Engineer: A glutamate sits in the middle of this site, on a strand of the target, a FecR domain-containing protein from Hyphomicrobiales. The binder is a nanobody, and both chains are numbered sequentially, without an antibody scheme.

Target: MPNRTWITRFVVDRRGFFYAAIGAILPALKIRPASAAEEVGSVQEVKGDAFAEAEGRRRNLQRSAPLFLKDIVATGPDARLVLHLGSATTLQLGSSARLTIDRFLVNVGGDITLQSGPILFDRSEDAAPVDMQFHGSFGLIAVRGTRFFAGPSAGVFGVFVARGAVTVSAAGTEVVVRAGEGTNIPLMGGAPSAPTPWGAERIRNAMQSVQ

Starting nanobody: QVQLVESGGGLVQAGGSLRLSCAASGRTDSIYIMGWYRQAPGKQRELVAAITSSNGIHYGDFVKGRFTISRGNAKNTVYLQMNSLSVEDTAVYYCAAKEGVPRRVKIRDESAYDYWGQGTQVTVSS

Predicted complex (target, then binder):
Amino acid sequence: MPNRTWITRFVVDRRGFFYAAIGAILPALKIRPASAAEEVGSVQEVKGDAFAEAEGRRRNLQRSAPLFLKDIVATGPDARLVLHLGSATTLQLGSSARLTIDRFLVNVGGDITLQSGPILFDRSEDAAPVDMQFHGSFGLIAVRGTRFFAGPSAGVFGVFVARGAVTVSAAGTEVVVRAGEGTNIPLMGGAPSAPTPWGAERIRNAMQSVQ
Amino acid sequence: QVQLVESGGGLVQAGGSLRLSCAASGRTDSIYIMGWYRQAPGKQRELVAAITSSNGIHYGDFVKGRFTISRGNAKNTVYLQMNSLSVEDTAVYYCAAKEGVPRRVKIRDESAYDYWGQGTQVTVSS
Repeated sequence: MPNRTWITRFVVDRRGFFYAAIGAILPALKIRPASAAEEVGSVQEVKGDAFAEAEGRRRNLQRSAPLFLKDIVATGPDARLVLHLGSATTLQLGSSARLTIDRFLVNVGGDITLQSGPILFDRSEDAAPVDMQFHGSFGLIAVRGTRFFAGPSAGVFGVFVARGAVTVSAAGTEVVVRAGEGTNIPLMGGAPSAPTPWGAERIRNAMQSVQ
Repeated sequence: QVQLVESGGGLVQAGGSLRLSCAASGRTDSIYIMGWYRQAPGKQRELVAAITSSNGIHYGDFVKGRFTISRGNAKNTVYLQMNSLSVEDTAVYYCAAKEGVPRRVKIRDESAYDYWGQGTQVTVSS
């Protein structure tokens, strides 16, 4: 059925490519490539306004919305957002949080730029260890299989560990923060403080800010 | 015990590049930090770069983006890529390592490091 051979006549007349005639107008057809972003996760829950931006385009996030590599994820005032990344990682964002999913590979790890928190990260203890890193003006938070808070707390940027341990590196200093402890990171990239236990009220306020 | 062996030093013209390697052997699974120090004649030893098991990377202030530390596939080897070299970079470069995970460590404090290599000479000619 698709044996119509106009192409053949026209083309197989070997010079009949000839056709010549095509002026070579080349379009730079502006077919912009759609970003071929790899899906890395999805929205589990959302309250209030939450958005993802990619390549200058903003989309609202609702339950089950996909998340893609390089998405900038942000929450409005009074918002709460719960993300799944892969099968074993949950990331909660509180009000006015902003982060970029720079890299994420299942069973390998990833990189997140945290422009502002608060966030609560949780990777299941049953999952294979991976190397996750959170970068920001505070420095680097490195995790493998923890539950930890990062964001505004008690007037500074705080990192608190609920389960496991994280490493916080900034300004030539590195600390290991263990469960029940937190560190304070001065704005503008100062060194992390020696880890100390957080009091119950500070812990409660941090958790309420993301839950 | 951990032993550290540096390689890749030598003579290079100003503006040139050089790549140093440090291989650790022995009980390397407990190494937490690996890094590079240097000592020029008449000067104190100073941090060039360090990388930790958590992938924290720290540079000396004089590096100014010219050098890059990285880890090899086997994780018991680190490299120092040095670009835009100048005569002031002439020094003996030492590999250093810290065993065990401390609660807090100042990366620039050479007393934090447990093991040191023999050093490799880097000479930058004008």

How do they meet?

Analyst: Every structure and outcome here is computed, with no measurement of binding behind it. That glutamate, Glu174, forms hydrogen bonds with the binder's Tyr32 in CDR1 and Thr52 in CDR2. In CDR3, Arg103, Val105 and Ile107 pair backbone to backbone with the target's Val176, Glu174 and Gly172, like an added strand.

Engineer: The first round is Thr52Leu/Ile107Leu. Thr52 bonds to target Glu174, and Ile107 rests against Gly172. What happens?

Analyst: The predicted effect is strongly negative, and no reliable complex emerges. Leucine lacks threonine's hydroxyl for the glutamate, a plausible cause, though this round cannot separate the substitutions.

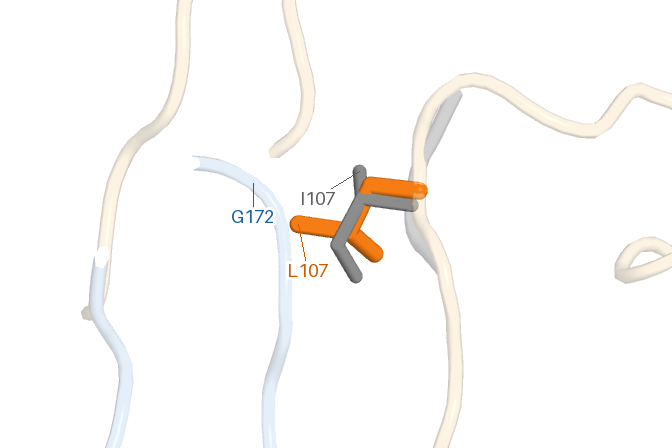
Ile107Leu beside target Gly172, with the old side chain gray, the new one orange and the target blue. Only one of the repeated predictions is pictured each time, with dashes for its possible hydrogen bonds; some don't hold up in repeat predictions, and the text doesn't count them.

Engineer: What about Ser30Asp/Arg104Thr? Ser30 in CDR1 has no stable contact, while Arg104 in CDR3 lies on target Thr173, Val175 and Ala194 and bonds to the Pro192 backbone.

Analyst: The pair is predicted to be tolerated, without gain, so the start remains the working design. Thr104 keeps only the Val175 contact, suggesting that arginine's full reach is dispensable here.

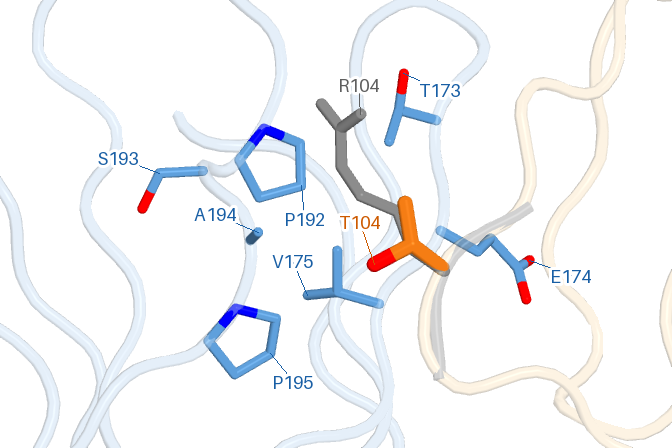
Arg104Thr with target Thr173, Val175, Pro192 and Ala194.

Engineer: Asn55Gly/Arg104Phe changes that same arginine, plus a CDR2 asparagine that grazes target Gln133 and Leu140.

Analyst: The predicted effect is strongly positive, and this becomes the working design. Phe104 covers Thr173, Val175 and Ala194 without the Pro192 bond, Gly55 stays peripheral, and binder Val105 now leans on Glu174. The ring may suit this largely nonpolar patch, or glycine may ease the CDR2 turn.

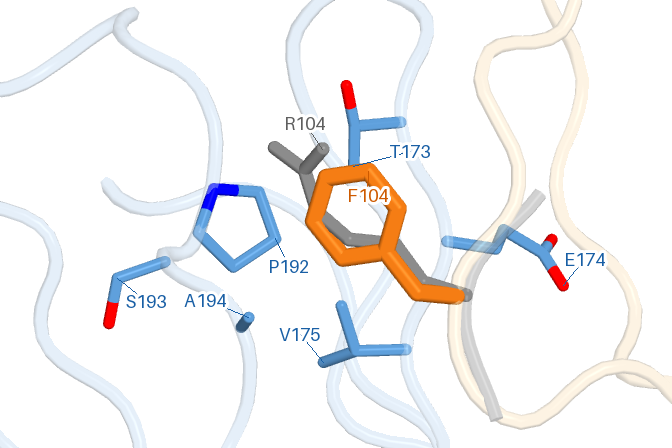
Arg104Phe with target Thr173, Val175 and Ala194.

Engineer: Phe104Arg/Arg108Ser takes the ring off that patch and replaces a CDR3 arginine that skims target Ala171 and Gly172.

Analyst: This is predicted to be advantageous, and both substitutions carry forward. The binder shifts, Arg104 regains its Pro192 bond, Val105 loses its packing against Glu174, and Ser108 has no lasting contact. Phenylalanine is evidently unnecessary for outranking the start. Removing a charge at 108 may help the loop settle, but its share is not isolated.

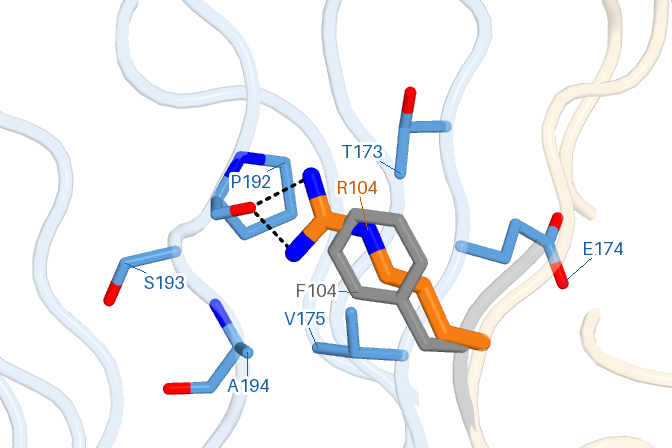
Phe104Arg with target Thr173, Val175, Pro192 and Ala194.

Engineer: How about Tyr32Gln/His58Asn? Both old residues now bond to target Glu174, and His58, in CDR2, also bonds to Ser169 and touches Gly172.

Analyst: Together they are predicted to be severely damaging, leaving the binder's placement uncertain. Amides can form hydrogen bonds too, so the reach or shape of the rings may be what is missed.

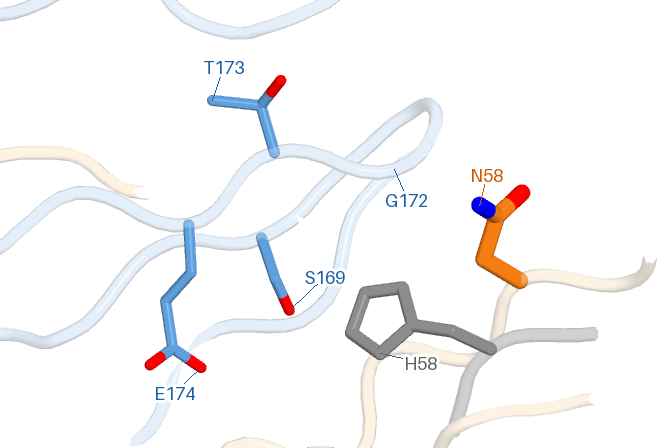
His58Asn with target Ser169, Gly172 and Glu174.

Engineer: And Arg103Gln/Arg104Ser? Arg103 forms a salt bridge with target Glu181 and lies against Arg178 despite their like charges. Arg104 covers the Val175 patch.

Analyst: Here the predicted effect is negative. Gln103 keeps only the backbone pairing with Val176, and Ser104 scarcely reaches the target. Losing the salt bridge and the packing together probably accounts for it.

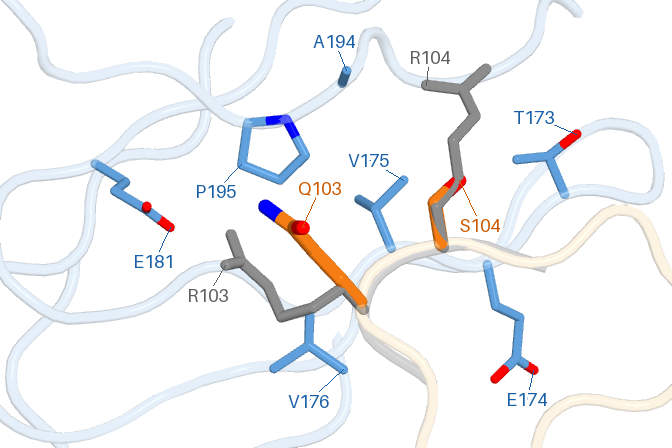
Arg103Gln/Arg104Ser with target Val175, Val176, Glu181 and Ala194.

Engineer: What does Ile107Leu do alone? The isoleucine touches target Gly172 and pairs with its backbone.

Analyst: It is predicted to be advantageous and joins the working design. Leucine keeps both contacts, while binder Tyr32 gains packing against Glu174 and His58 loses its bonds to Ser169 and Glu174. Moving the side chain's branch outward may improve the fit against the target loop. This also points to Thr52Leu as the likelier problem in the first round.

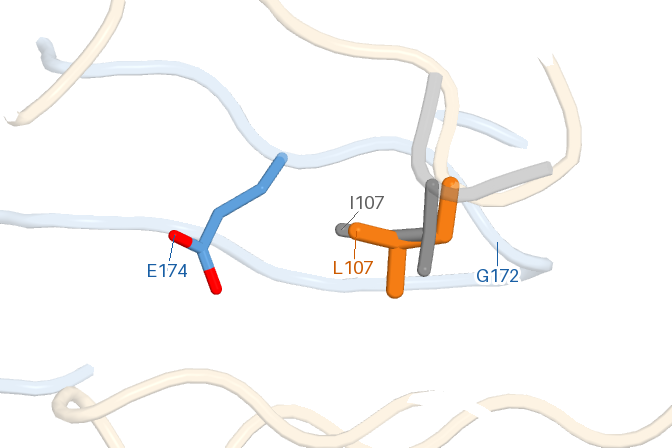
Ile107Leu with target Gly172 and Glu174.

Engineer: Next is Ser54Gly/Arg104Trp. Ser54 in CDR2 bonds to target Glu174, touches Thr167 and reaches Gln133 through a backbone hydrogen bond. Arg104 spans the patch from Thr173 to Pro192.

Analyst: The predicted effect is strongly negative, with no dependable binding geometry. Glycine removes a hydroxyl from beside the glutamate, and tryptophan may be too bulky. Either could be responsible.

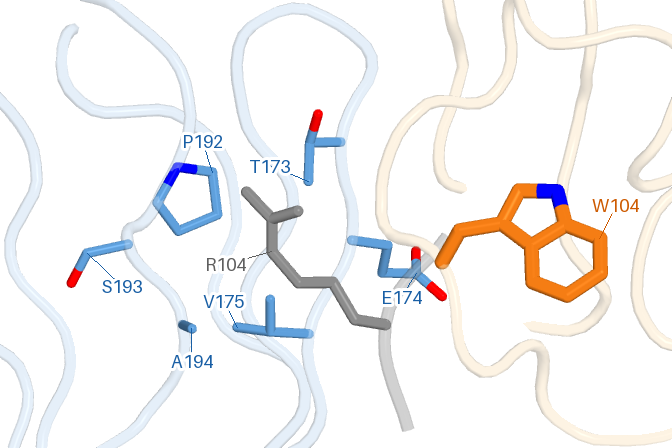
Arg104Trp overlaid on the earlier pose, with target Thr173, Val175 and Ala194.

Engineer: His58Gln changes a residue whose remaining contact is with target Gly172.

Analyst: That alone is predicted to be severely damaging, and the binder cannot be placed reliably. Glycine leaves its backbone exposed, and a compact ring may rest there better than a flexible amide.

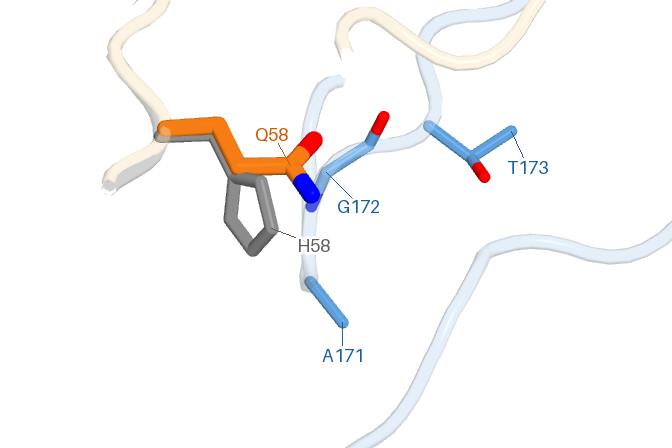
His58Gln overlaid on the earlier pose, with target Ala171, Gly172 and Thr173.

Engineer: Thr52Tyr/Val105Asn alters two partners of target Glu174, the threonine that bonds to it and the valine that pairs with its backbone.

Analyst: The predicted effect is strongly negative. The binder docks differently, with Tyr52 on target His84 and Asn105 against Asp122 and Ser124, making backbone bonds to Ser124 and Glu125. Tyrosine may not fit beside the glutamate, and asparagine favors a strand less than valine does.

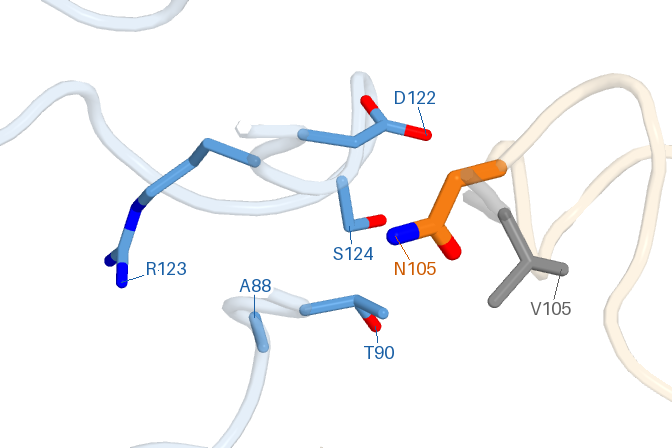
Val105Asn in an overlay of both binders, with target Asp122, Arg123 and Ser124.

Engineer: What of Tyr32His/Gly55Asn? Tyr32 bonds to and presses against target Glu174, while Gly55 just brushes Gln133 and Leu140.

Analyst: The predicted effect is neutral, so the working design stands. His32 keeps the hydrogen bond and Asn55 settles against Gln133, but binder Ser54 loses its bonds to Gln133 and Glu174. Gains and losses may cancel.

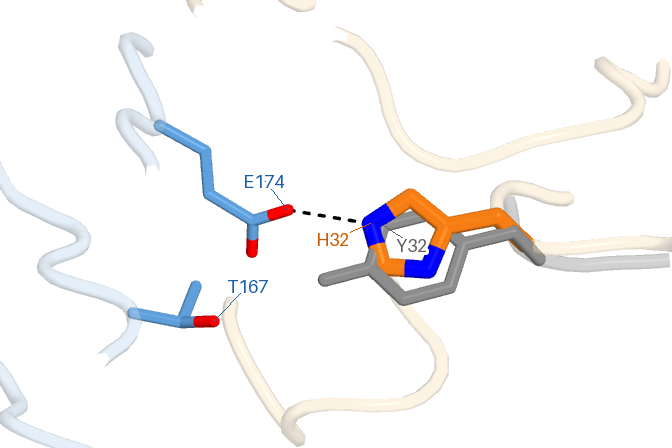
Tyr32His with target Thr167 and Glu174.

Engineer: Ser54Lys/Arg103Trp replaces the serine by target Gln133, Thr167 and Glu174, and the arginine bridging to Glu181.

Analyst: This round is predicted to be highly damaging and yields no trustworthy complex. Lysine could complement the glutamate's charge but may be too long for the space, and tryptophan cannot form the salt bridge.

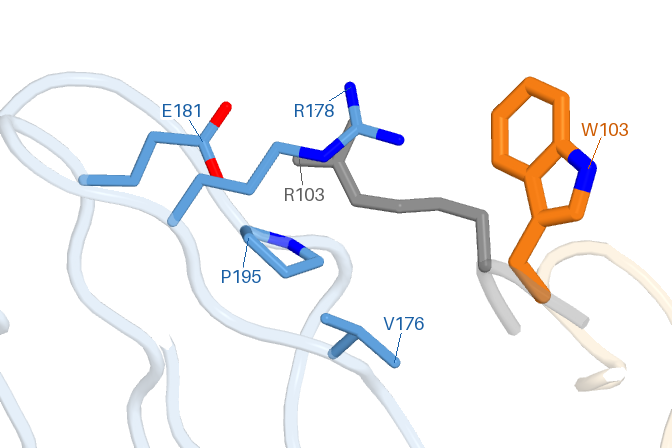
Arg103Trp overlaid on the earlier pose, with target Val176, Arg178 and Glu181.

Engineer: Consider His58Phe/Arg104Tyr, with the histidine on target Gly172 and the arginine on the Val175 patch, bonded to Pro192.

Analyst: The predicted effect is strongly negative. Phe58 adds contact with Ala171 and Tyr104 with Ser193, but the Pro192 bond goes, as does binder Ser54's bond to Gln133. Extra packing apparently does not ensure a better fit. Since Phe104 also lacks the Pro192 bond, that loss alone is a poor explanation.

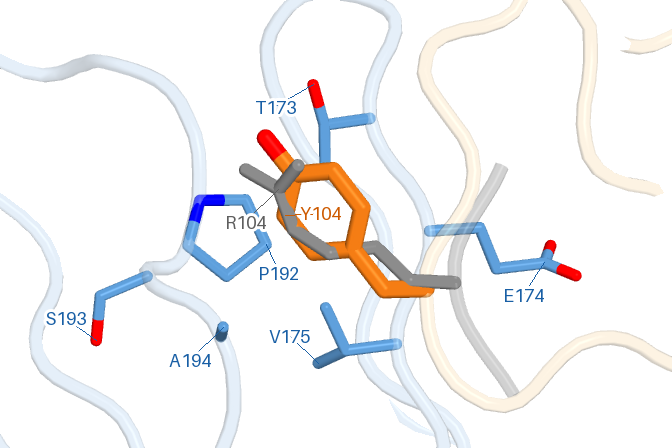
Arg104Tyr with target Thr173, Val175, Ser193 and Ala194.

Engineer: Thr52Asp/Ser54Tyr changes both small CDR2 residues that bond to target Glu174.

Analyst: It is predicted to be severely damaging, with no settled placement. Aspartate probably repels the glutamate, and tyrosine may crowd the space beside Thr167.

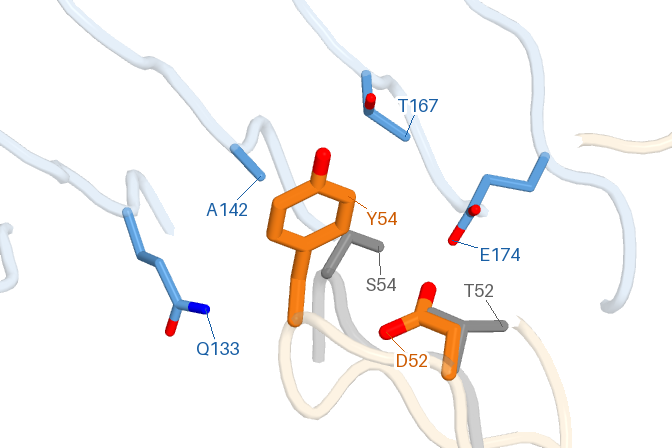
Thr52Asp/Ser54Tyr overlaid on the earlier pose, with target Gln133, Thr167 and Glu174.

Engineer: His58Tyr/Arg104Gln returns to the residues on target Gly172 and the Val175 patch. How does it fare?

Analyst: The predicted effect is negative. Tyr58 touches Ala171 and Gly172, while Gln104 keeps Val175 and Ala194 but loses Thr173 and Pro192. Threonine at 104 is tolerated with less contact, so the larger ring at 58 is the likelier cause, though the backgrounds differ.

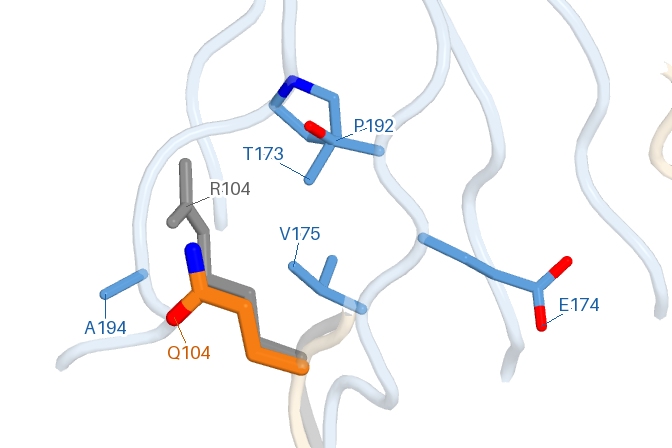
Arg104Gln in an overlay of both binders, with target Thr173, Val175 and Ala194.

Engineer: And Gly56Ile/Arg103Val? Gly56 in CDR2 lightly touches target Leu140, Ser169 and Glu174, and Arg103 engages Val176, Arg178 and Glu181.

Analyst: The pair is predicted to be highly damaging. Val103 keeps the backbone pairing and meets Pro195, but has no salt bridge. Ile56 lies against Leu140, Thr167 and Ser169, while binder Thr52 loses its Glu174 bond and Ser54 loses Gln133 and Thr167. The added bulk may displace its neighbors.

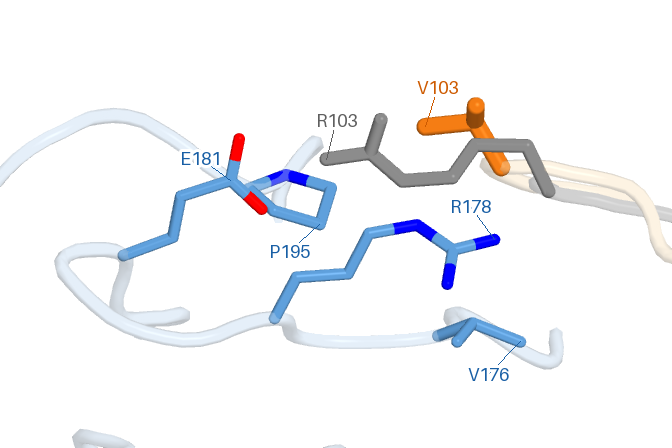
Arg103Val with target Val176, Arg178, Glu181 and Pro195.

Engineer: Lys106Asp reverses a CDR3 charge that only grazes target Gly172 and Thr173.

Analyst: The predicted effect is strongly negative, and no convincing complex forms. The lysine's sparse contacts do not explain this. Aspartate might disturb the strand conformation that its neighbors need.

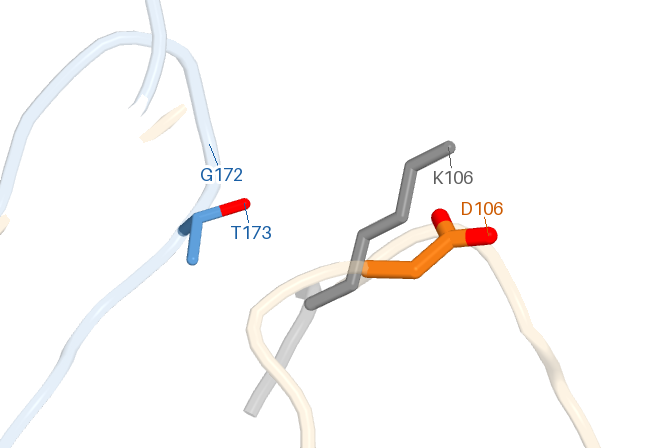
Lys106Asp overlaid on the earlier pose, with target Gly172 and Thr173.

Engineer: Which design comes out best overall?

Analyst: The one carrying Asn55Gly/Ile107Leu/Arg108Ser. Against the start, the predicted effect is strongly positive, and the interface is modelled with confidence.

Final nanobody: QVQLVESGGGLVQAGGSLRLSCAASGRTDSIYIMGWYRQAPGKQRELVAAITSSGGIHYGDFVKGRFTISRGNAKNTVYLQMNSLSVEDTAVYYCAAKEGVPRRVKLSDESAYDYWGQGTQVTVSS

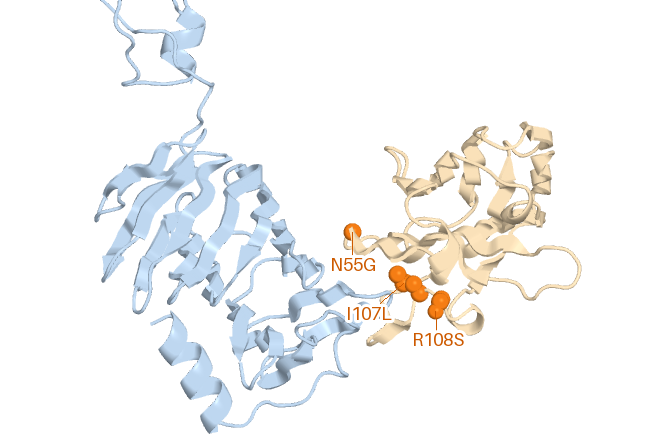
The final complex, with the target pale blue, the binder pale orange and the side chains that differ from the start as orange spheres.

Engineer: So what does this target want from a binder?

Analyst: The predictions favor a CDR3 whose backbone pairs with target Val176, Glu174 and Gly172 through positions 103, 105 and 107. The preferred side chains are arginine at 103 to reach Glu181, strand-forming valine at 105, and leucine over isoleucine at 107. Position 104, over the Val175 patch, seems more permissive: arginine, phenylalanine and threonine all appear in variants that hold level or improve.

Around target Glu174, they favor hydrogen-bond donors, with small hydroxyls at binder positions 52 and 54 and tyrosine or perhaps histidine at 32. His58, against target Gly172, and Lys106 are worth keeping, since a lone substitution at either is predicted to be severely damaging. On the less certain evidence of paired substitutions, they disfavor bulk at 52, 54 and 56, larger rings at 58, an acid facing the glutamate, and giving up the salt bridge at 103.